Substitutions in a nanobody against a Crossiella phosphopantetheine-binding protein

The target, a phosphopantetheine-binding protein from an unclassified Crossiella, or possibly one domain of it: MEMVWDARFEALLRDALDGLPEDAPLTGQAELAALGLSSIRAMALLVALEREFDVEFDVEELDADMFTSPDSLWHALSGLMSTASH

The starting nanobody: QVQLQESGGGLEQAGDSLRLSCAASGLTLSKHDMGWFRQAPGKEREFVAYISGRDGSTYYTNSVKGRFTISRDNAKNTVYLQMNSLKPEDTAVYYCARFLISGSPENEGNYIYWGQGTQVTVSS

Here is the predicted structure of the unmutated complex.
């Protein structure tokens, strides 16, 4: 099932990738590691997401499954946004 | 703040044994996949050993199989590298790190929270 994510999320995620042409589609199941997401870039991306969406990621909850694809990362972010809202 | 600290390095003779430790603050090591790398002078950092947080399975570079063992102690929040039958070719600074990005455990770009390293020197 393809998730629909916020345009701000896609922009920040594309900035963290290296192997995706600017005009290429970013599919929900795309393998982020194959698109150049390294651990250093992933942490920079998390900081940017924390600032943009006013959330905080827990270092103990970070795992490889979260960074597998745009869908998995968006799912984690959406969960944090849900618990932070009124 | 996550910090990893390697220790236990030293000067050894070929054939000796040595155990390295990787202690963490700010991170529960037993919950995560961890690895050891090493860097000899003038060379690229290379993979040594990996341990899975999920099931404890391990993986080693070929040159250390049968001689090195990666393990962990949950009570001490520490990961170990037991190095037996040391060779001069094992001389390097040894680093531990957390495997974060799905991919090859041999790819250092998939790791984060690198320690400062501990020097191991093996003389003939």
């Amino acid at each position: 099932m393809e998730m629909v994510w916020d345009a701000r999320f896609e922009a920040l995620l594309r900035d963290a990738l290296d192997g995706l042409p600017e005009d290429a589609p970013l599919t929900g199941q795309a393998e982020l590691a194959a698109l150049g997401l390294s651990s250093i870039r992933a942490m920079a991306l998390l900081v940017a997401l924390e600032r943009e969406f006013d959330v905080e990621f827990d270092v103990e909850e970070l795992d490889a499954d979260m960074f597998t694809s745009p869908d998995s990362l968006w799912h984690a972010l959406s969960g944090l946004m849900s618990t932070a809202s009124h | 703040q996550v910090q990893l600290q390697e220790s236990g390095g030293g000067l050894e003779q070929a054939g000796d044994s040595l155990r390295l430790s990787c202690a963490a603050s700010g991170l529960t090591l037993s919950k995560h996949d961890m690895g050891w790398f090493r860097q000899a002078p003038g060379k690229e950092r290379e993979f040594v050993a990996y341990i899975s947080g999920r099931d404890g399975s391990t993986y080693y570079t070929n040159s250390v199989k049968g001689r090195f063992t990666i393990s962990r102690d949950n009570a001490k929040n520490t990961v170990y590298l037991q190095m037996n039958s040391l060779k001069p070719e094992d001389t390097a600074v040894y680093y531990c790190a957390r495997f974060l990005i799905s991919g090859s455990p041999e790819n250092e770009g998939n790791y984060i929270y690198w320690g400062q390293g501990t020097q191991v020197t093996v003389s003939s």

The site is mostly helical, with one patch around target Ser39, Met43 and Phe67 and an acidic stretch around Glu60. The nanobody's CDR3 lies on the first patch and reaches the backbone of target Val59 and Leu62, while CDR1 hydrogen-bonds to Glu60. Residues are numbered sequentially along each chain, not by an antibody scheme, and every substitution is in the nanobody. All structures and binding outcomes here come from computer prediction rather than experiment.

The first mutant changes isoleucine 112 to asparagine in CDR3, and predicted affinity falls. Ile112 packs against target Ser39 and Met43, whereas the mutant cannot be placed reliably. A polar amide is probably a poor neighbor for methionine.

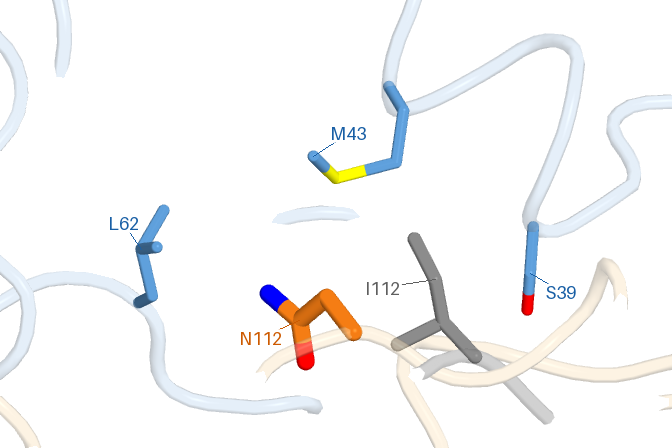
Isoleucine 112 to asparagine near target Ser39, Met43 and Leu62, with the old side chain gray, the new one orange and target residues blue. These views use one predicted model apiece and draw its polar contacts as dashes; a bond that most other predictions lack is treated as absent in the text.

Changing isoleucine 101 to arginine and glycine 109 to arginine, both in CDR3, leaves predicted binding about level. The pose, however, is different. The original residues meet target Ser38, Ser39 and Phe67, but Arg101 forms salt bridges with target Asp15 and Glu22, and Arg109 lies against Glu22. The added charge may draw the loop to another acidic surface. The starting design stays.

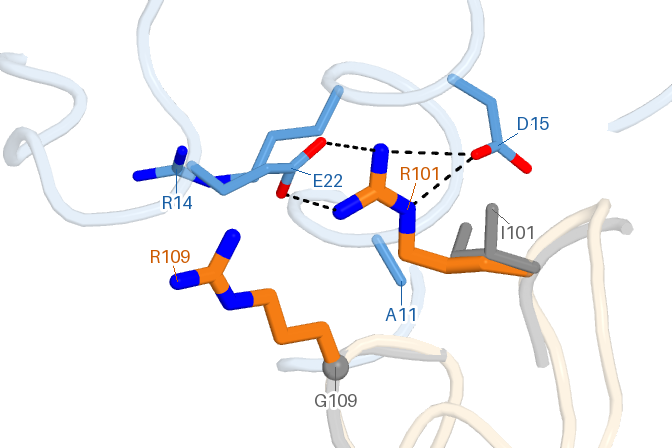
Isoleucine 101 to arginine and glycine 109 to arginine near target Arg14, Asp15 and Glu22, with the old binder overlaid on the new pose.

With serine 102 to proline, also in CDR3, predicted affinity rises sharply. Serine only grazes the target, while proline packs on target Phe67 and Thr68, and the neighboring Ile101 gains target Leu37. The ring likely supplies nonpolar surface while stiffening the loop. This becomes the best design so far.

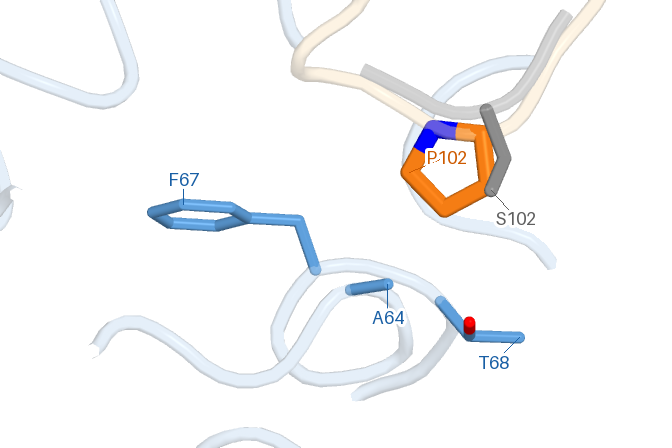
Serine 102 to proline beside target Ala64, Phe67 and Thr68.

Asparagine 110 to tyrosine in CDR3 improves predicted binding. Asparagine makes little contact, but tyrosine rests on target Ala33, and nanobody Leu100 gains target Leu62. The larger ring seems to cover surface that the amide leaves bare. Tyr110 is carried forward with Pro102.

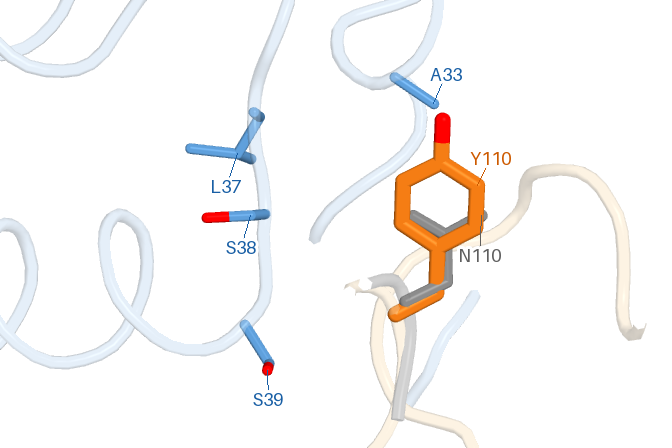
Asparagine 110 to tyrosine near target Ala33, Leu37 and Ser39.

Proline 102 to threonine is strongly disfavored by the calculation. Threonine hydrogen-bonds to target Thr68 and the Ala64 backbone, but gives up proline's packing on Ala64 and Phe67. The new bonds apparently cannot make up for the ring.

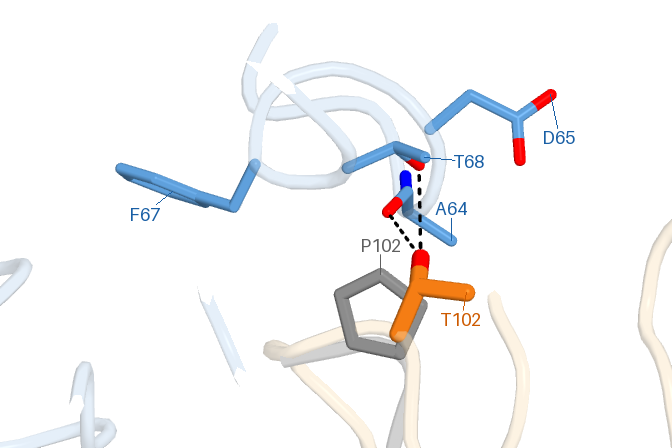
Proline 102 to threonine beside target Ala64, Phe67 and Thr68.

In CDR1, lysine 31 to arginine leaves predicted affinity essentially unchanged. Lysine brushes target Glu60, and arginine forms a salt bridge with Glu61. Such a pair may gain little when it competes with water, and the substitution is set aside.

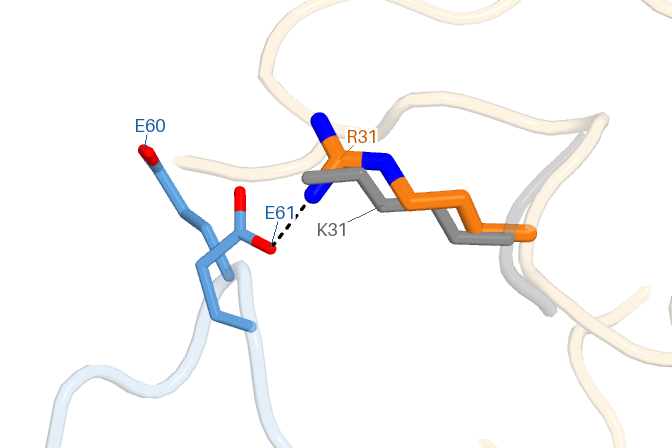
Lysine 31 to arginine near target Glu60 and Glu61.

Tyrosine 111 to tryptophan, in CDR3, greatly reduces predicted binding. Tyr111 hydrogen-bonds to target Ser39 through its backbone, and the mutant has no dependable pose. Tryptophan has the same backbone, so the tyrosine side chain may matter for the loop's shape.

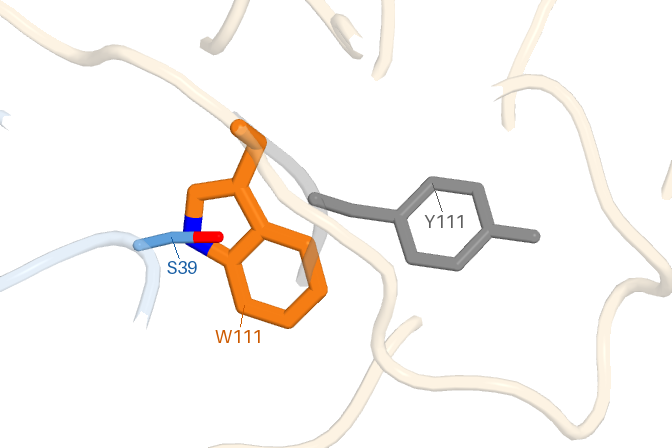
Tyrosine 111 to tryptophan near target Ser39.

The calculation is indifferent to tyrosine 113 to phenylalanine at the end of CDR3. Packing on target Val59 loosens, both here and at framework Val2, and nanobody Thr28 and His32 lose hydrogen bonding to target Glu60. These contacts seem to carry little weight, and tyrosine stays.

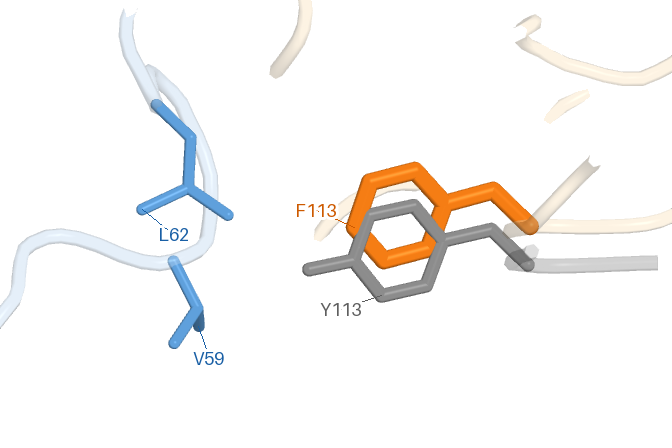
Tyrosine 113 to phenylalanine near target Val59 and Leu62.

The next mutant pairs lysine 31 to arginine with arginine 98 to lysine in CDR3, and predicted affinity rises. Arg31 bridges to target Glu61, and now also packs on Glu60 and bonds to its backbone. Lys98 keeps the hydrogen bond to the target's Leu62 backbone but drops the packing there and the bond to Val59. Arg31 alone was neutral, so Lys98 appears to contribute, perhaps by letting CDR1 settle closer, but it is never tested alone. Both join the best design so far.

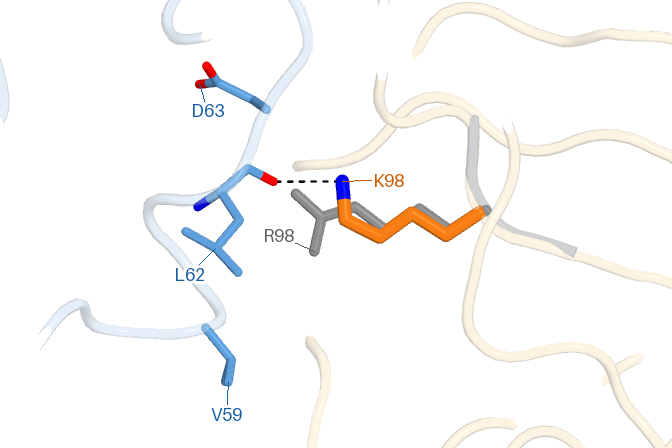
Arginine 98 to lysine near target Val59, Leu62 and Asp63.

Predicted affinity falls steeply with glycine 103 to aspartate in CDR3. Glycine skims target Ala33, aspartate finds no stable partner, and nanobody Arg31 loses its hold on target Glu60. The loop may need glycine's flexibility, or the acidic target may repel the added charge.

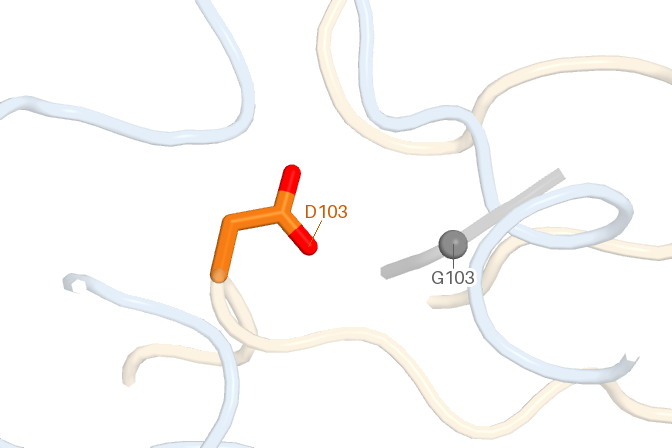
Glycine 103 to aspartate, with the old binder overlaid on the new pose and no target residue near enough to draw.

Aspartate 33 to leucine in CDR1 makes no real difference to predicted binding. Aspartate hardly reaches target Ala64, and leucine has no lasting contact. Nearby contacts rearrange, with nanobody Thr28 releasing target Glu60 and Tyr113 bonding to the target's Val59 backbone. The position looks peripheral, and aspartate stays.

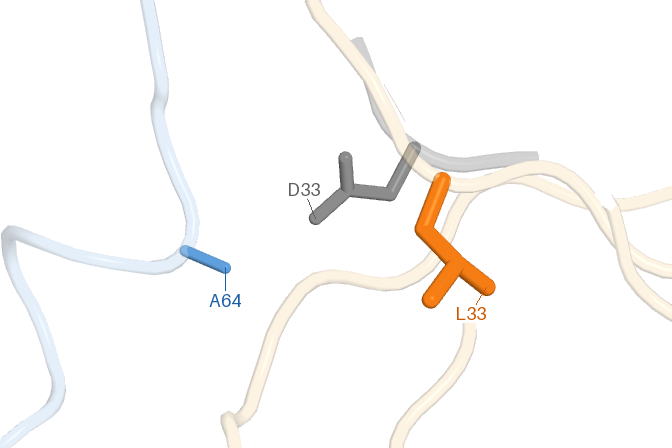
Aspartate 33 to leucine near target Ala64.

For proline 102 to methionine, predicted binding is much reduced. Methionine keeps target Ala64 but loses Phe67 and Thr68, and the backbone of nanobody Tyr110 lets go of target Ser39. With serine, threonine and methionine all far behind, proline's compact, rigid shape probably matters more than hydrophobicity alone.

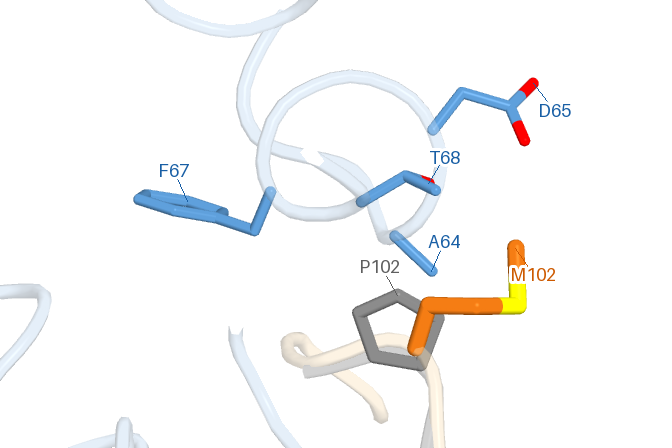
Proline 102 to methionine beside target Ala64, Phe67 and Thr68.

Isoleucine 112 to valine holds predicted affinity steady. Both side chains pack on target Met43, which nanobody Tyr113 now also reaches, while Tyr110 loses its bond to target Ser39. Set beside the asparagine mutant, this suggests that nonpolar character counts more than exact size. Isoleucine is retained.

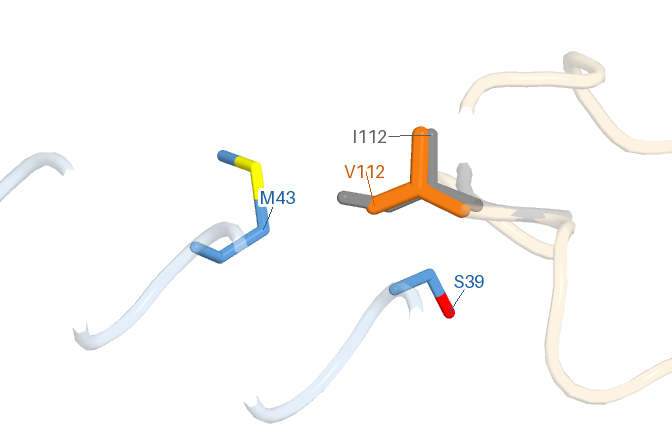
Isoleucine 112 to valine beside target Ser39 and Met43.

With glycine 109 to serine, predicted binding is about the same. Either residue bonds to target Ser39 through its backbone, although the neighboring Tyr110 loses its own bond. A small side chain evidently fits without adding anything, so glycine remains.

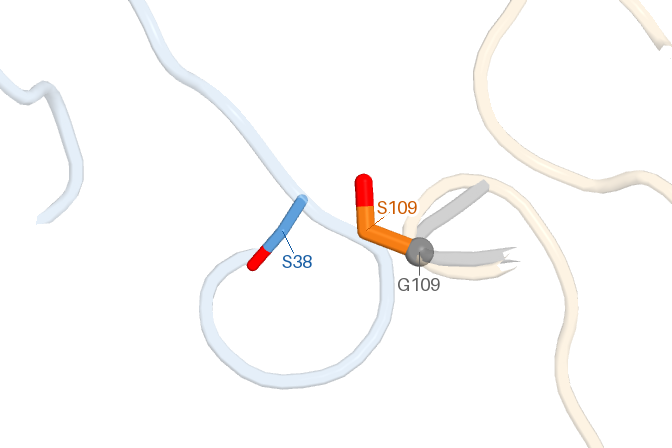
Glycine 109 to serine near target Ser38.

Tyrosine 111 to glutamine lowers predicted affinity severely. As with tryptophan, a design with a backbone bond to target Ser39 gives way to one with no trustworthy pose. The contacts do not explain why, but losses with both a larger ring and a flexible polar chain suggest a specific structural role for tyrosine.

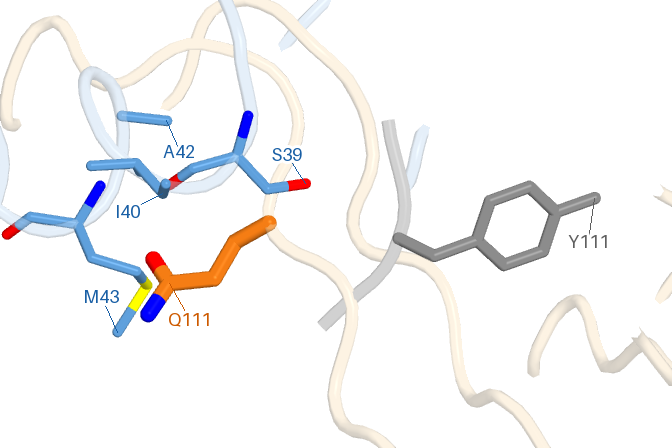
Tyrosine 111 to glutamine, overlaid on the earlier design's pose, near target Ser39, Ile40, Ala42 and Met43.

Tyrosine 113 to phenylalanine, now alongside Arg31 and Lys98, again leaves predicted binding unchanged. Both rings touch the target only lightly. Nanobody His32 gains a bond to the target's Leu62 backbone, while Val2 and Thr28 lose target Val59 and Glu60, respectively. The hydroxyl seems dispensable, but removing it brings no gain and tyrosine is kept.

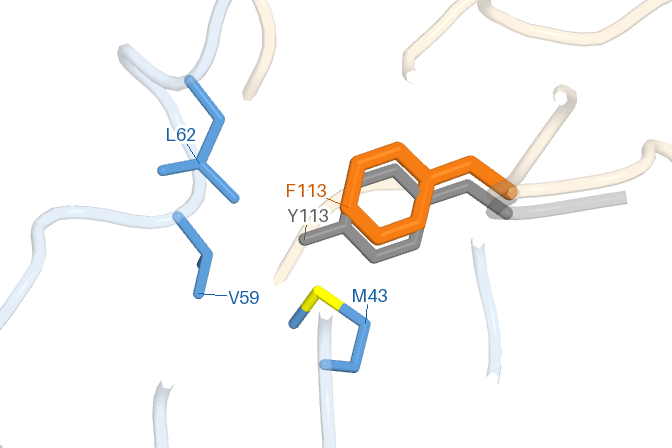
Tyrosine 113 to phenylalanine near target Met43, Val59 and Leu62.

Leucine 100 to glutamine in CDR3 is disfavored by the calculation. Leucine packs among target Ser39, Leu62 and Phe67, whereas glutamine keeps only Phe67, and the nanobody's N-terminus and Thr28 shift along the acidic stretch. An amide likely suits this largely nonpolar spot poorly.

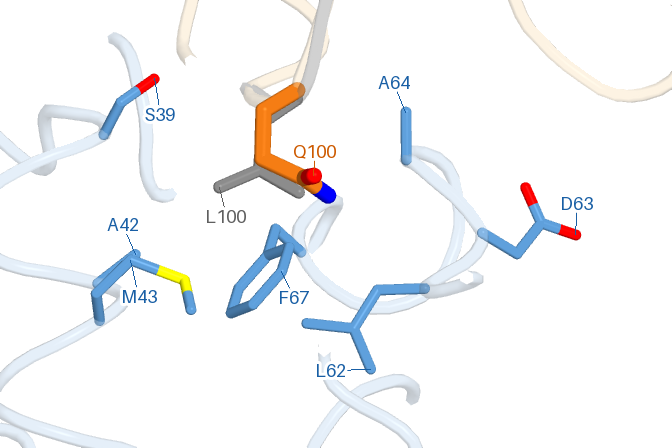
Leucine 100 to glutamine among target Ser39, Leu62 and Phe67.

The best design overall carries Arg31, Lys98, Pro102 and Tyr110. Its predicted affinity is far above that of the start, and its interface is modelled with confidence.

The final sequence: QVQLQESGGGLEQAGDSLRLSCAASGLTLSRHDMGWFRQAPGKEREFVAYISGRDGSTYYTNSVKGRFTISRDNAKNTVYLQMNSLKPEDTAVYYCAKFLIPGSPENEGYYIYWGQGTQVTVSS

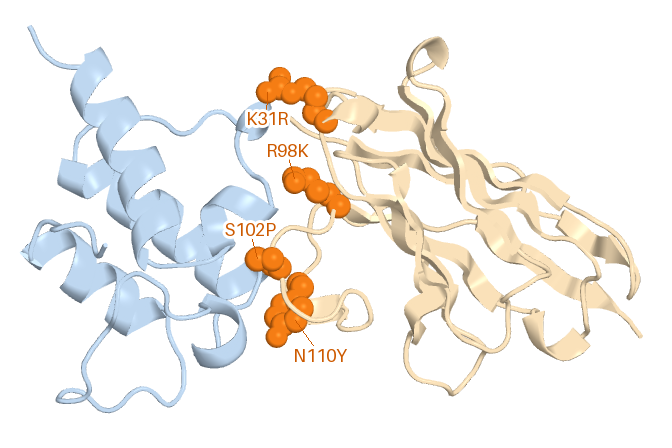
The final complex, with the target pale blue, the nanobody pale orange and side chains that differ from the start as orange spheres.

Against this target, the predictions favor a CDR3 that lays nonpolar side chains around target Phe67: Leu100, Ile101 and especially Pro102. They also favor tyrosine at nanobody position 110 over target Ala33, and isoleucine or valine at 112 against target Met43. The backbone of nanobody residues 109 to 111 holds target Ser39, with glycine or serine accepted at 109 and tyrosine preferred at 111. On the acidic side, nanobody Arg31 is favored in combination with Lys98, while positions 33 and 113 tolerate the changes tried. The calculations argue against polar amides at 100 and 112, aspartate in place of Gly103, and replacing Pro102 or Tyr111. An extra hydrogen bond or salt bridge is not by itself a reason to expect tighter binding.